A lysine on a helix of the target, 5'-methylthioadenosine/S-adenosylhomocysteine nucleosidase from Vibrio cholerae serotype O1, offers a binder two kinds of chemistry: a hydrocarbon stem to pack against and a charged tip to pair with. Nonpolar helical residues lie around it, and largely polar loops complete the site.

Target sequence: MKIGIIGAMQQEVAILKDLIEDVQEVNQAGCTFYSGQIQGVDVVLLQSGIGKVSAALGTALLISQYAPDVVINTGSAGGFDASLNVGDVVISSEVRHHDADVTAFGYEIGQMAGQPAAFKADEKLMTVAEQALAQLPNTHAVRGLICTGDAFVCTAERQQFIRQHFPSVVAVEMEASAIAQTCHQFKVPFVVVRAISDVADKESPLSFEEFLPLAAKSSSAMVLKMVELLK

Starting minibinder, 66 residues: MDFTEEELEKLEEIYDELAEIMSDVREFFEKLIKERGDPEIKIIDQKIWSALLKPYANIWEILIKN

A model of the two together, with the target as the first chain:
């Protein structure tokens, strides 16, 4: 089995990168690929860059050049579910764009033309994420809808728009729908496992800066345990 | 940095003790928030939780790298 792991920023991938044995680094198209083994499991870790274009580009290169059997998106997210604190985990059941609007042509809000409205995470990968969660003490997680847009969500107006149109949303971030849509088009199973750095309000830019390292540790702990379980 | 096996074993014990304290803190504030419903208590909970989570995550990182 070969596991593809995608994070946007250096801080989101650094811990997993440091655990890769026999690591080989390739830089291509602004993306960095780290291939090798974690605990004897073949992995390819992608640092894609921030946002949907970078994530889609990197994911397409990852799938085309390394042929992973599964893709796990790691990193940070802004919490929308009231039970989420900094360091808590979100596990995707499905992923949607919150900033796609092709409703002029009869698509629903958040649905990109010619695509499903939501991208379902793989059920087996979600089960592995739940098993990983059960082995990590003091890890609270919420499973549900993760919404993506090419904006850092921190205003009441944008938060209200997202809650109105995507009422089941548990978290927001900037890459997951691009990764999910790319995986969908390539028919590669995916799951998103991210940790909370902020709660998508006016304080979020400061909270993100302070807590990104902590969120990265929480999501990395989950992904590391999932790699063990997928052995 | 190379910790000895005995040092790592001790650090893991400290990690486990901290996990128990954090579990108690979370249980305490969950009960108090439910009983009172005061938004200021949730703010205090979040501040204490994030402060405890930092050393816990730092120790975890040491343990997985060794």
């Amino acid at each position: 089995m070969k596991i593809g792991i995608i994070g946007a920023m250096q801080q989101e991938v650094a811990i997993l990168k440091d655990l890769i044995e026999d690591v080989q680094e390739v830089n291509q198209a602004g993306c960095t690929f780290y291939s090798g083994q974690i605990q004897g499991v073949d992995v390819v870790l992608l640092q894609s860059g921030i946002g949907k274009v970078s994530a889609a580009l990197g994911t397409a290169l990852l799938i085309s050049q390394y042929a992973p059997d599964v893709v796990i998106n790691t990193g940070s997210a802004g919490g929308f579910d009231a039970s989420l604190n900094v360091g808590d985990v979100v596990i995707s059941s499905e992923v949607r764009h919150h900033d796609a609007d092709v409703t002029a042509f009869g698509y629903e809000i958040g649905q990109m033309a010619g695509q499903p409205a939501a991208f379902k995470a793989d059920e087996k990968l979600m089960t592995v994420a739940e098993q990983a969660l059960a082995q990590l003490p003091n890890t609270h997680a919420v499973r549900g809808l993760i919404c993506t847009g090419d904006a850092f969500v921190c205003t009441a107006e944008r938060q209200q728009f997202i809650r109105q149109h995507f009422p089941s949303v548990v978290a927001v971030e900037m890459e997951a729908s691009a990764i999910a849509q790319t995986c969908h088009q390539f028919k590669v199973p995916f799951v998103v496992v991210r940790a909370i750095s902020d709660v998508a309000d006016k304080e979020s830019p400061l909270s993100f800066e302070e807590f990104l390292p902590l969120a990265a540790k929480s999501s990395s702990a989950m992904v590391l345990k999932m790699v063990e379980l997928l052995k | 940095m190379d910790f000895t096996e005995e040092e790592l074993e001790k650090l893991e014990e400290i990690y486990d003790e901290l996990a128990e304290i954090m579990s108690d803190v979370r249980e305490f504030f969950e009960k108090l928030i439910k009983e009172r419903g005061d938004p200021e208590i949730k703010i205090i909970d979040q501040k204490i939780w994030s402060a405890l989570l930092k050393p816990y995550a730092n120790i975890w990182e040491i343990l997985i790298k060794n």

The binder's second helix meets this lysine, Lys217, through Ala57, Asn58, Trp60 and Glu61, while its first helix reaches target Asp88, Asn138 and His140. All structures and effects described here are computed, and none has been confirmed by experiment. Each candidate is made by changing the parent, the best binder so far, and is compared with it.

Changing alanine 19 to glycine and glutamine 46 to arginine is predicted to destabilize the complex. Position 46 trades a hydrogen bond to target Asn85 for packing on Val199 and a salt bridge with Asp201, while the first helix loses its backbone hydrogen bonds to target Asn138. The new charge pair may not repay those losses, but the two changes cannot be judged separately.

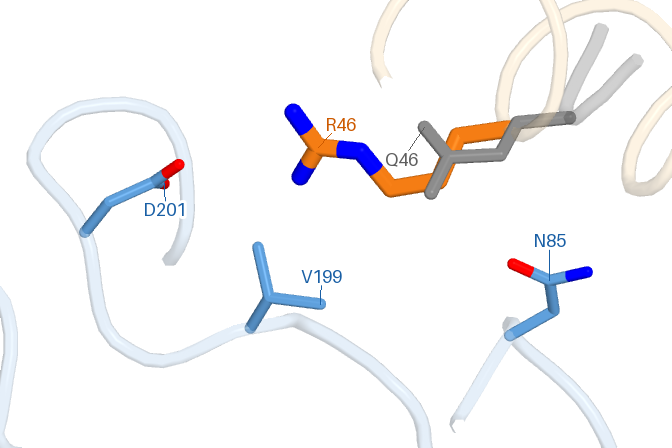
Binder glutamine 46 (old side chain, gray) to arginine (new, orange), with target Asn85, Val199 and Asp201 in blue. The close-ups each come from a single predicted structure, whose polar contacts are dashed; the discussion ignores those that don't recur across predictions.

A candidate combining serine 23 to aspartate with lysine 65 to glutamate is predicted to destabilize the complex. It has no reliable placement on the target. In the parent, Lys65 pairs with target Asp18, so repulsion from a glutamate is one plausible cause.

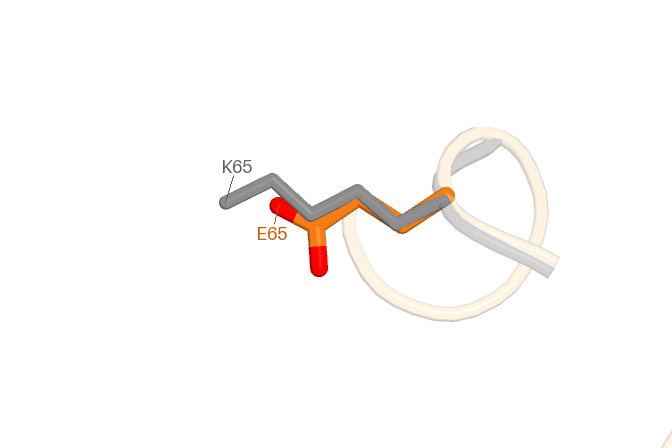
Binder lysine 65 to glutamate, with the parent overlaid on the candidate's pose.

Changing arginine 26 to lysine leaves predicted stability about the same, and the parent is kept. Lysine preserves the charge but loses the salt bridge with target Asp88 and the packing on His140. New contacts elsewhere, including binder Met22 against target Asn138, may compensate.

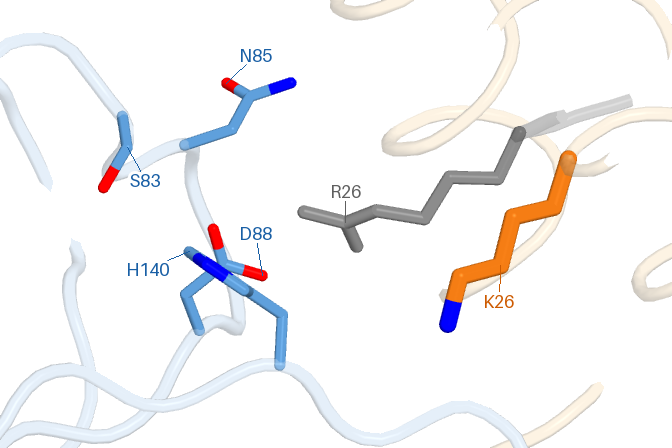
Binder arginine 26 to lysine, with target Ser83, Asn85, Asp88 and His140.

On its own, alanine 19 to tyrosine is predicted to destabilize the complex. The ring packs on target Pro137 and Asn138, but binder Tyr56 loses its hydrogen bond to the Pro137 backbone, and binder Lys54 leaves target Leu214. A bulky residue beside this loop may disturb how the second helix sits.

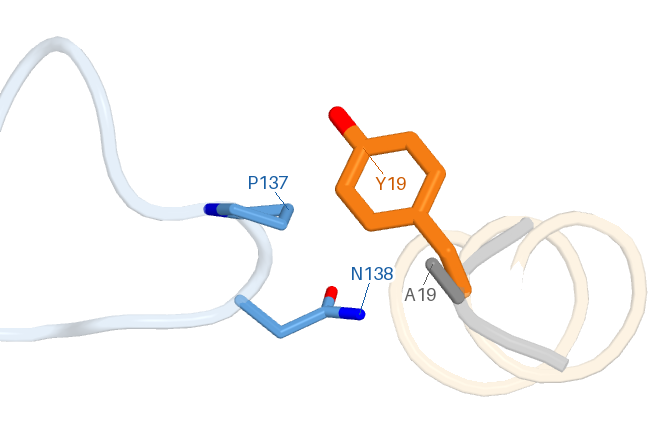
Binder alanine 19 to tyrosine, with target Pro137 and Asn138.

Together, serine 23 to glycine and aspartate 45 to tyrosine are predicted to stabilize the complex slightly, and both are carried forward. Where Asp45 only grazes target Asn85, Tyr45 lies against it and forms a hydrogen bond, a dual role that suits a ring tipped with a hydroxyl. Gly23 gives up a backbone hydrogen bond to target Asn138, and binder Leu53 gains contact with target Val86. The gain belongs to the pair.

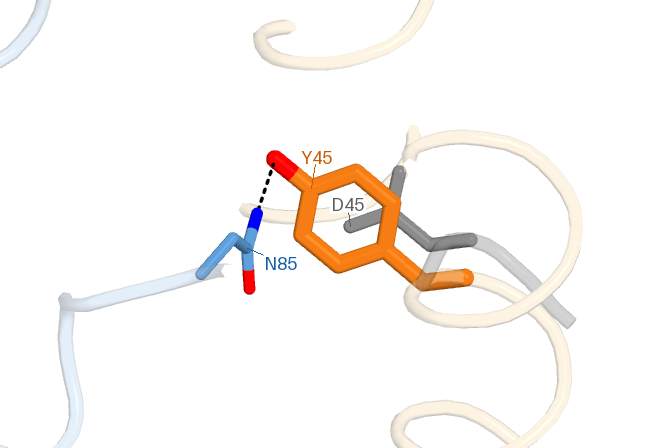
Binder aspartate 45 to tyrosine, with target Asn85.

Changing tryptophan 49 to tyrosine is predicted to destabilize the complex. Tryptophan rests on target Asn85 and hydrogen bonds to the Val86 backbone, whereas tyrosine bonds to target Asn138 instead. Binder Leu53 and Lys54 also lose packing. The broad indole ring and its NH donor seem to fit the Asn85 loop better.

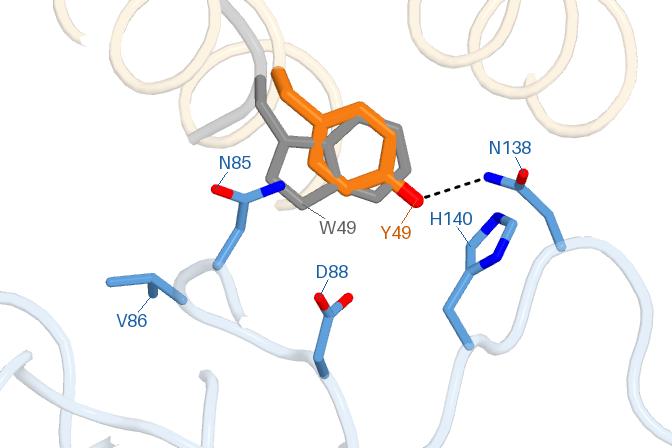
Binder tryptophan 49 to tyrosine, with target Asn85, Val86 and Asn138.

Shortening isoleucine 64 to valine is predicted to stabilize the complex slightly, making this candidate the parent. Near the end of the second helix, isoleucine packs on target Leu224, while valine only brushes Leu19 and Leu224. The contacts do not explain the gain.

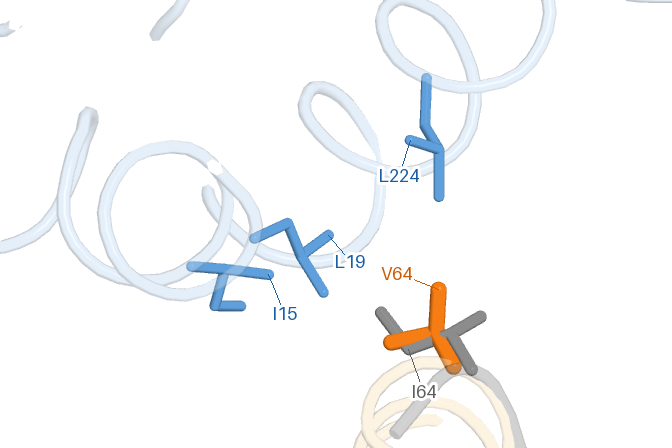
Binder isoleucine 64 to valine, with target Ile15, Leu19 and Leu224.

With methionine 22 to isoleucine, predicted stability is essentially unchanged, so methionine stays. Isoleucine packs on target Asn138, and the first helix recovers backbone hydrogen bonds to that residue. On the second helix, Leu53 loses target Val86 and Lys54 loses target Leu214, suggesting that one helix gains at the other's expense.

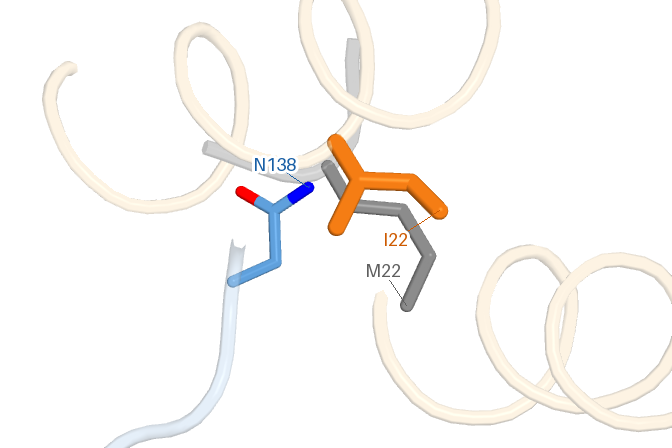
Binder methionine 22 to isoleucine, with target Asn138.

The combination of glycine 23 to threonine, arginine 26 to threonine, tryptophan 49 to glutamine and serine 50 to phenylalanine is predicted to destabilize the complex greatly. No dependable binding arrangement emerges. The changes remove the side chains that hold target Asp88 and the Val86 backbone, and put a large ring where serine meets target Phe211. Any of these could contribute.

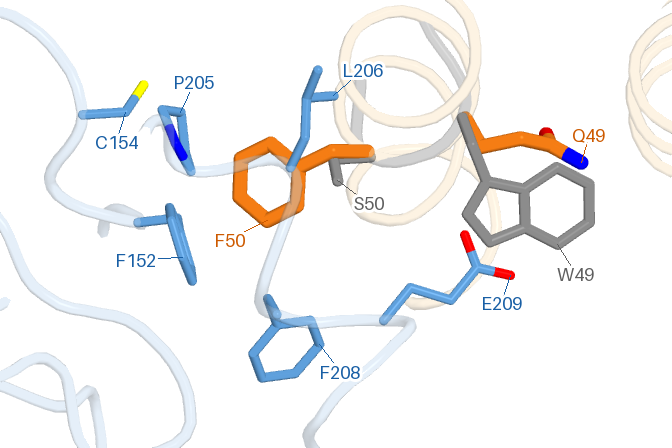
Binder serine 50 to phenylalanine and tryptophan 49 to glutamine, with the parent overlaid on the candidate's pose near target Phe152, Leu206 and Phe208.

Returning tyrosine 45 to aspartate and valine 64 to isoleucine is predicted to destabilize the complex. Isoleucine again packs on target Leu224, but position 45 loses its hold on target Asn85, and binder Trp49 no longer packs there either. This is consistent with the two aromatic residues supporting each other, although the change at 64 may share the cost.

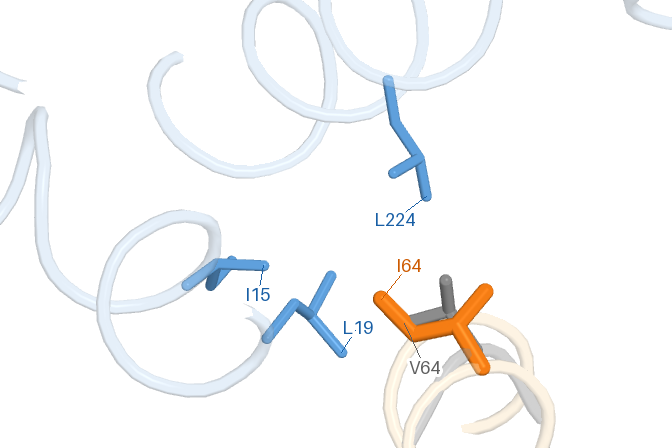
Binder valine 64 to isoleucine, with target Ile15, Leu19 and Leu224.

A candidate carrying alanine 19 to leucine, methionine 22 to serine, alanine 57 to tyrosine and glutamate 61 to glutamine is predicted to destabilize the complex. Tyr57 spreads across target Leu214, Lys217 and Ser218, but neutral Gln61 cannot keep the salt bridge to Lys217. Binder Arg26 also leaves target Asp88 and His140, and binder Tyr45 loses its hydrogen bond to target Asn85. These polar losses may outweigh the added packing.

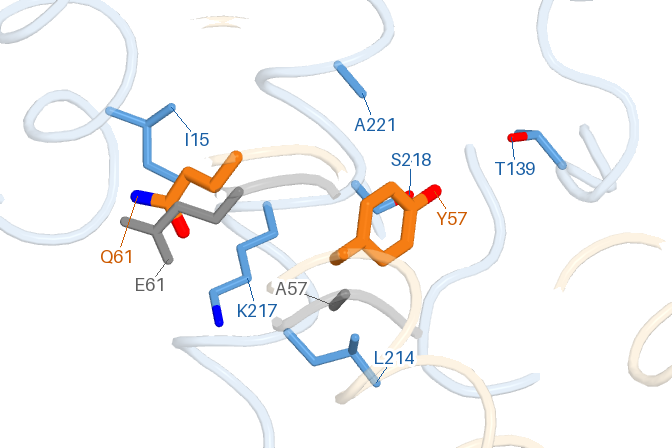
Binder alanine 57 to tyrosine and glutamate 61 to glutamine, with target Ile15, Leu214, Lys217 and Ser218.

Changing alanine 19 to serine, glutamine 46 to asparagine, tyrosine 56 to asparagine and alanine 57 to phenylalanine is predicted to destabilize the complex. Phe57 covers target Leu214, Lys217 and Ser218, and Asn46 engages target Asn85. However, binder Tyr45 loses its hydrogen bond to that asparagine, and binder Trp49 loses its grip on the same loop. Asn46 may be displacing better partners.

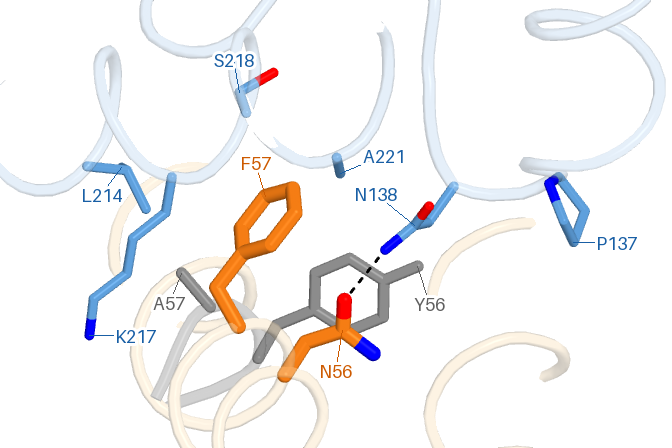
Binder alanine 57 to phenylalanine and tyrosine 56 to asparagine, with target Pro137, Asn138, Leu214 and Lys217.

Taken together, arginine 26 to leucine, glutamine 46 to phenylalanine, tyrosine 56 to valine and asparagine 58 to tryptophan are predicted to destabilize the complex greatly. The binder's position becomes uncertain. Hydrophobic side chains replace the parent's polar links to target Asp88, Lys217 and the Pro137 backbone, which may help to orient the helices.

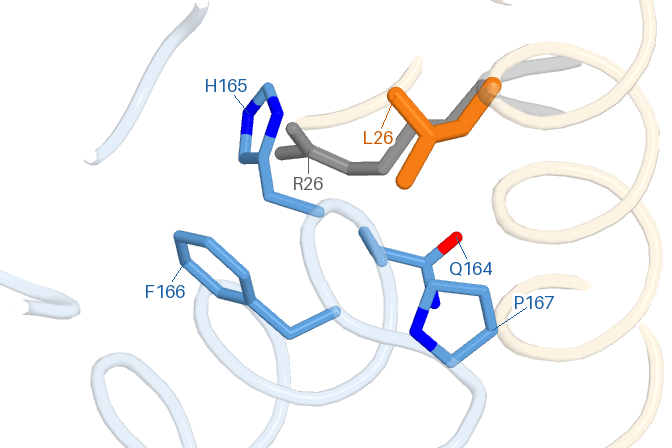
Binder arginine 26 to leucine, with the parent overlaid on the candidate's pose near target Gln164, His165, Phe166 and Pro167.

Combining alanine 19 to glycine, methionine 22 to lysine, isoleucine 33 to leucine and alanine 57 to leucine is predicted to stabilize the complex, and all four changes pass into the parent. Alanine at 57 reaches only target Lys217, whereas leucine also covers Leu214 and Ser218. Lys22 adds a hydrogen bond to the backbone of target Asn138, Gly19 hardly meets that loop, and Leu33 has no lasting target contact. No single change can take the credit: tyrosine and phenylalanine at 57 reach the same patch in less favorable candidates, but here the packing comes without losses elsewhere.

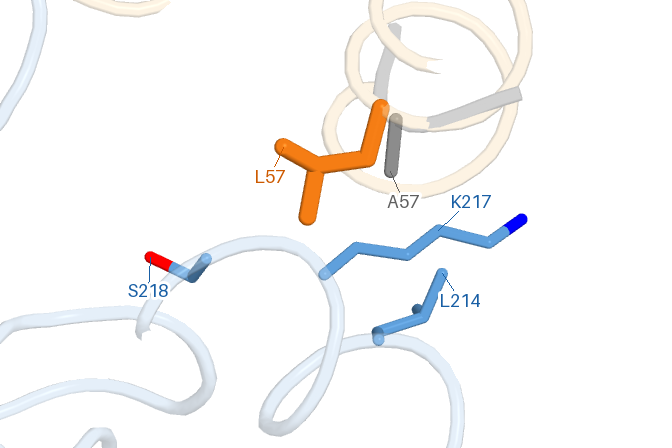
Binder alanine 57 to leucine, with target Leu214, Lys217 and Ser218.

Changing glutamate 20 to serine makes little difference to predicted stability and is not retained. Both side chains merely skim target Asn138, as expected of a position at the rim of the interface.

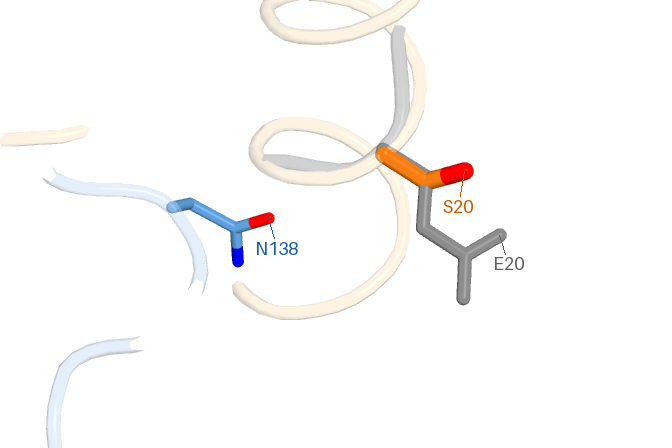
Binder glutamate 20 to serine, with target Asn138.

A candidate with glutamate 13 to isoleucine, glycine 19 to alanine, serine 50 to valine and tyrosine 56 to histidine is predicted to destabilize the complex greatly. Its placement is too uncertain to reveal a cause. Alanine at 19 is tolerated in earlier parents, so suspicion falls on the other changes, including a branched valine where serine fits against target Phe211.

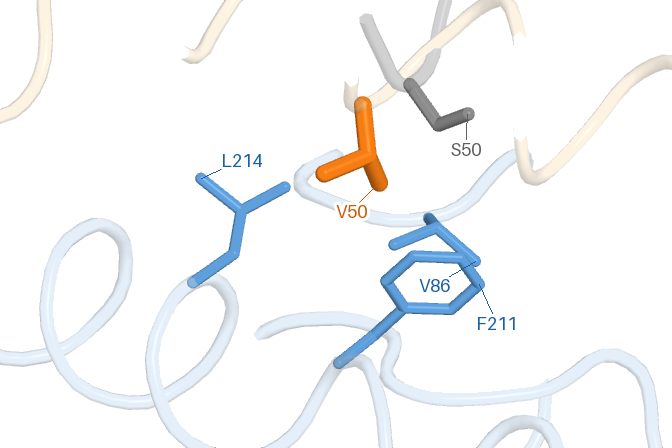
Binder serine 50 to valine, with target Val86, Phe211 and Leu214.

Changing glycine 19 to serine, valine 25 to leucine, tyrosine 45 to glutamate and leucine 53 to tyrosine is predicted to destabilize the complex greatly. Glu45 keeps a hydrogen bond to target Asn85 but lacks the ring's packing. Tyr53 stays on target Leu214 while exchanging Val86 for Gly87, and binder Lys54 loses Leu214. New hydrogen bonds from Ser19 and Tyr53 to the target backbone apparently cannot make up for the disturbed packing.

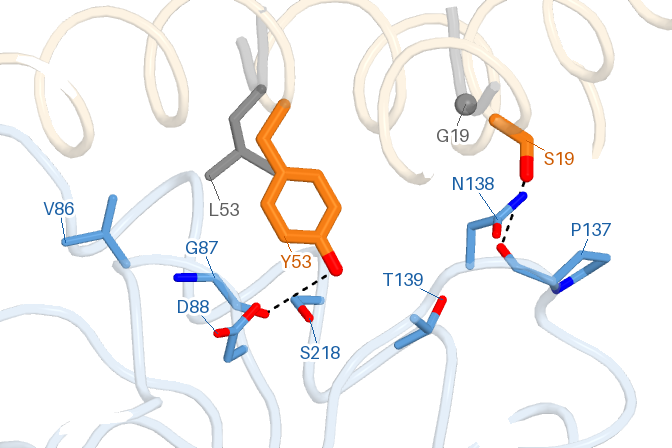
Binder leucine 53 to tyrosine and glycine 19 to serine, with target Val86, Gly87, Pro137 and Asn138.

Predicted stability holds about level on changing asparagine 58 to aspartate, and the parent stands. A hydrogen bond to target Lys217 becomes a salt bridge. Because binder Glu61 already pairs with that lysine, another negative charge may add little.

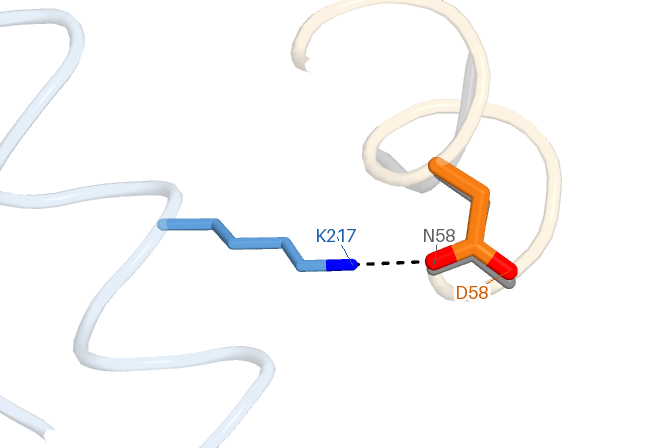
Binder asparagine 58 to aspartate, with target Lys217.

The best design overall differs from the start by Gly19, Lys22, Gly23, Leu33, Tyr45, Leu57 and Val64. Together these are predicted to stabilize the complex greatly, and the interface is modelled with confidence.

Final sequence: MDFTEEELEKLEEIYDELGEIKGDVREFFEKLLKERGDPEIKIIYQKIWSALLKPYLNIWEILVKN

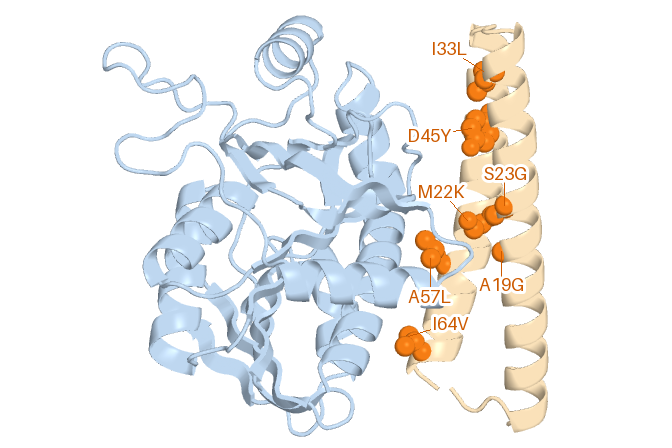
The final complex, with the target in pale blue, the binder in pale orange and side chains that differ from the start as orange spheres.

Against the target's helices, the predictions favor nonpolar packing bordered by complementary charges. Binder Leu53 spans target Val86 and Leu214, binder Leu57 covers Leu214, Lys217 and Ser218, and binder Trp60 lies on Ile15, Lys217, Ser220 and Ala221. Binder Glu61 and Lys65 pair with target Lys217 and Asp18, respectively. Position 58 accepts asparagine or aspartate, and valine has a slight edge over isoleucine at 64.

At the target's Asn85 loop, the predictions favor aromatic side chains that also form hydrogen bonds, tyrosine at 45 and tryptophan at 49. Near target Asn138, the favored binder has small residues at 19 and 23 and a hydrogen bond donor at 22, while either arginine or lysine serves at 26. Tyrosine at 19 or 49 is disfavored on its own. With less certainty, because the changes come in groups, the predictions also argue against enlarging Ser50 or Leu53, replacing Tyr56, reversing the charge at 65, and adding contacts at the expense of the hold on Asn85.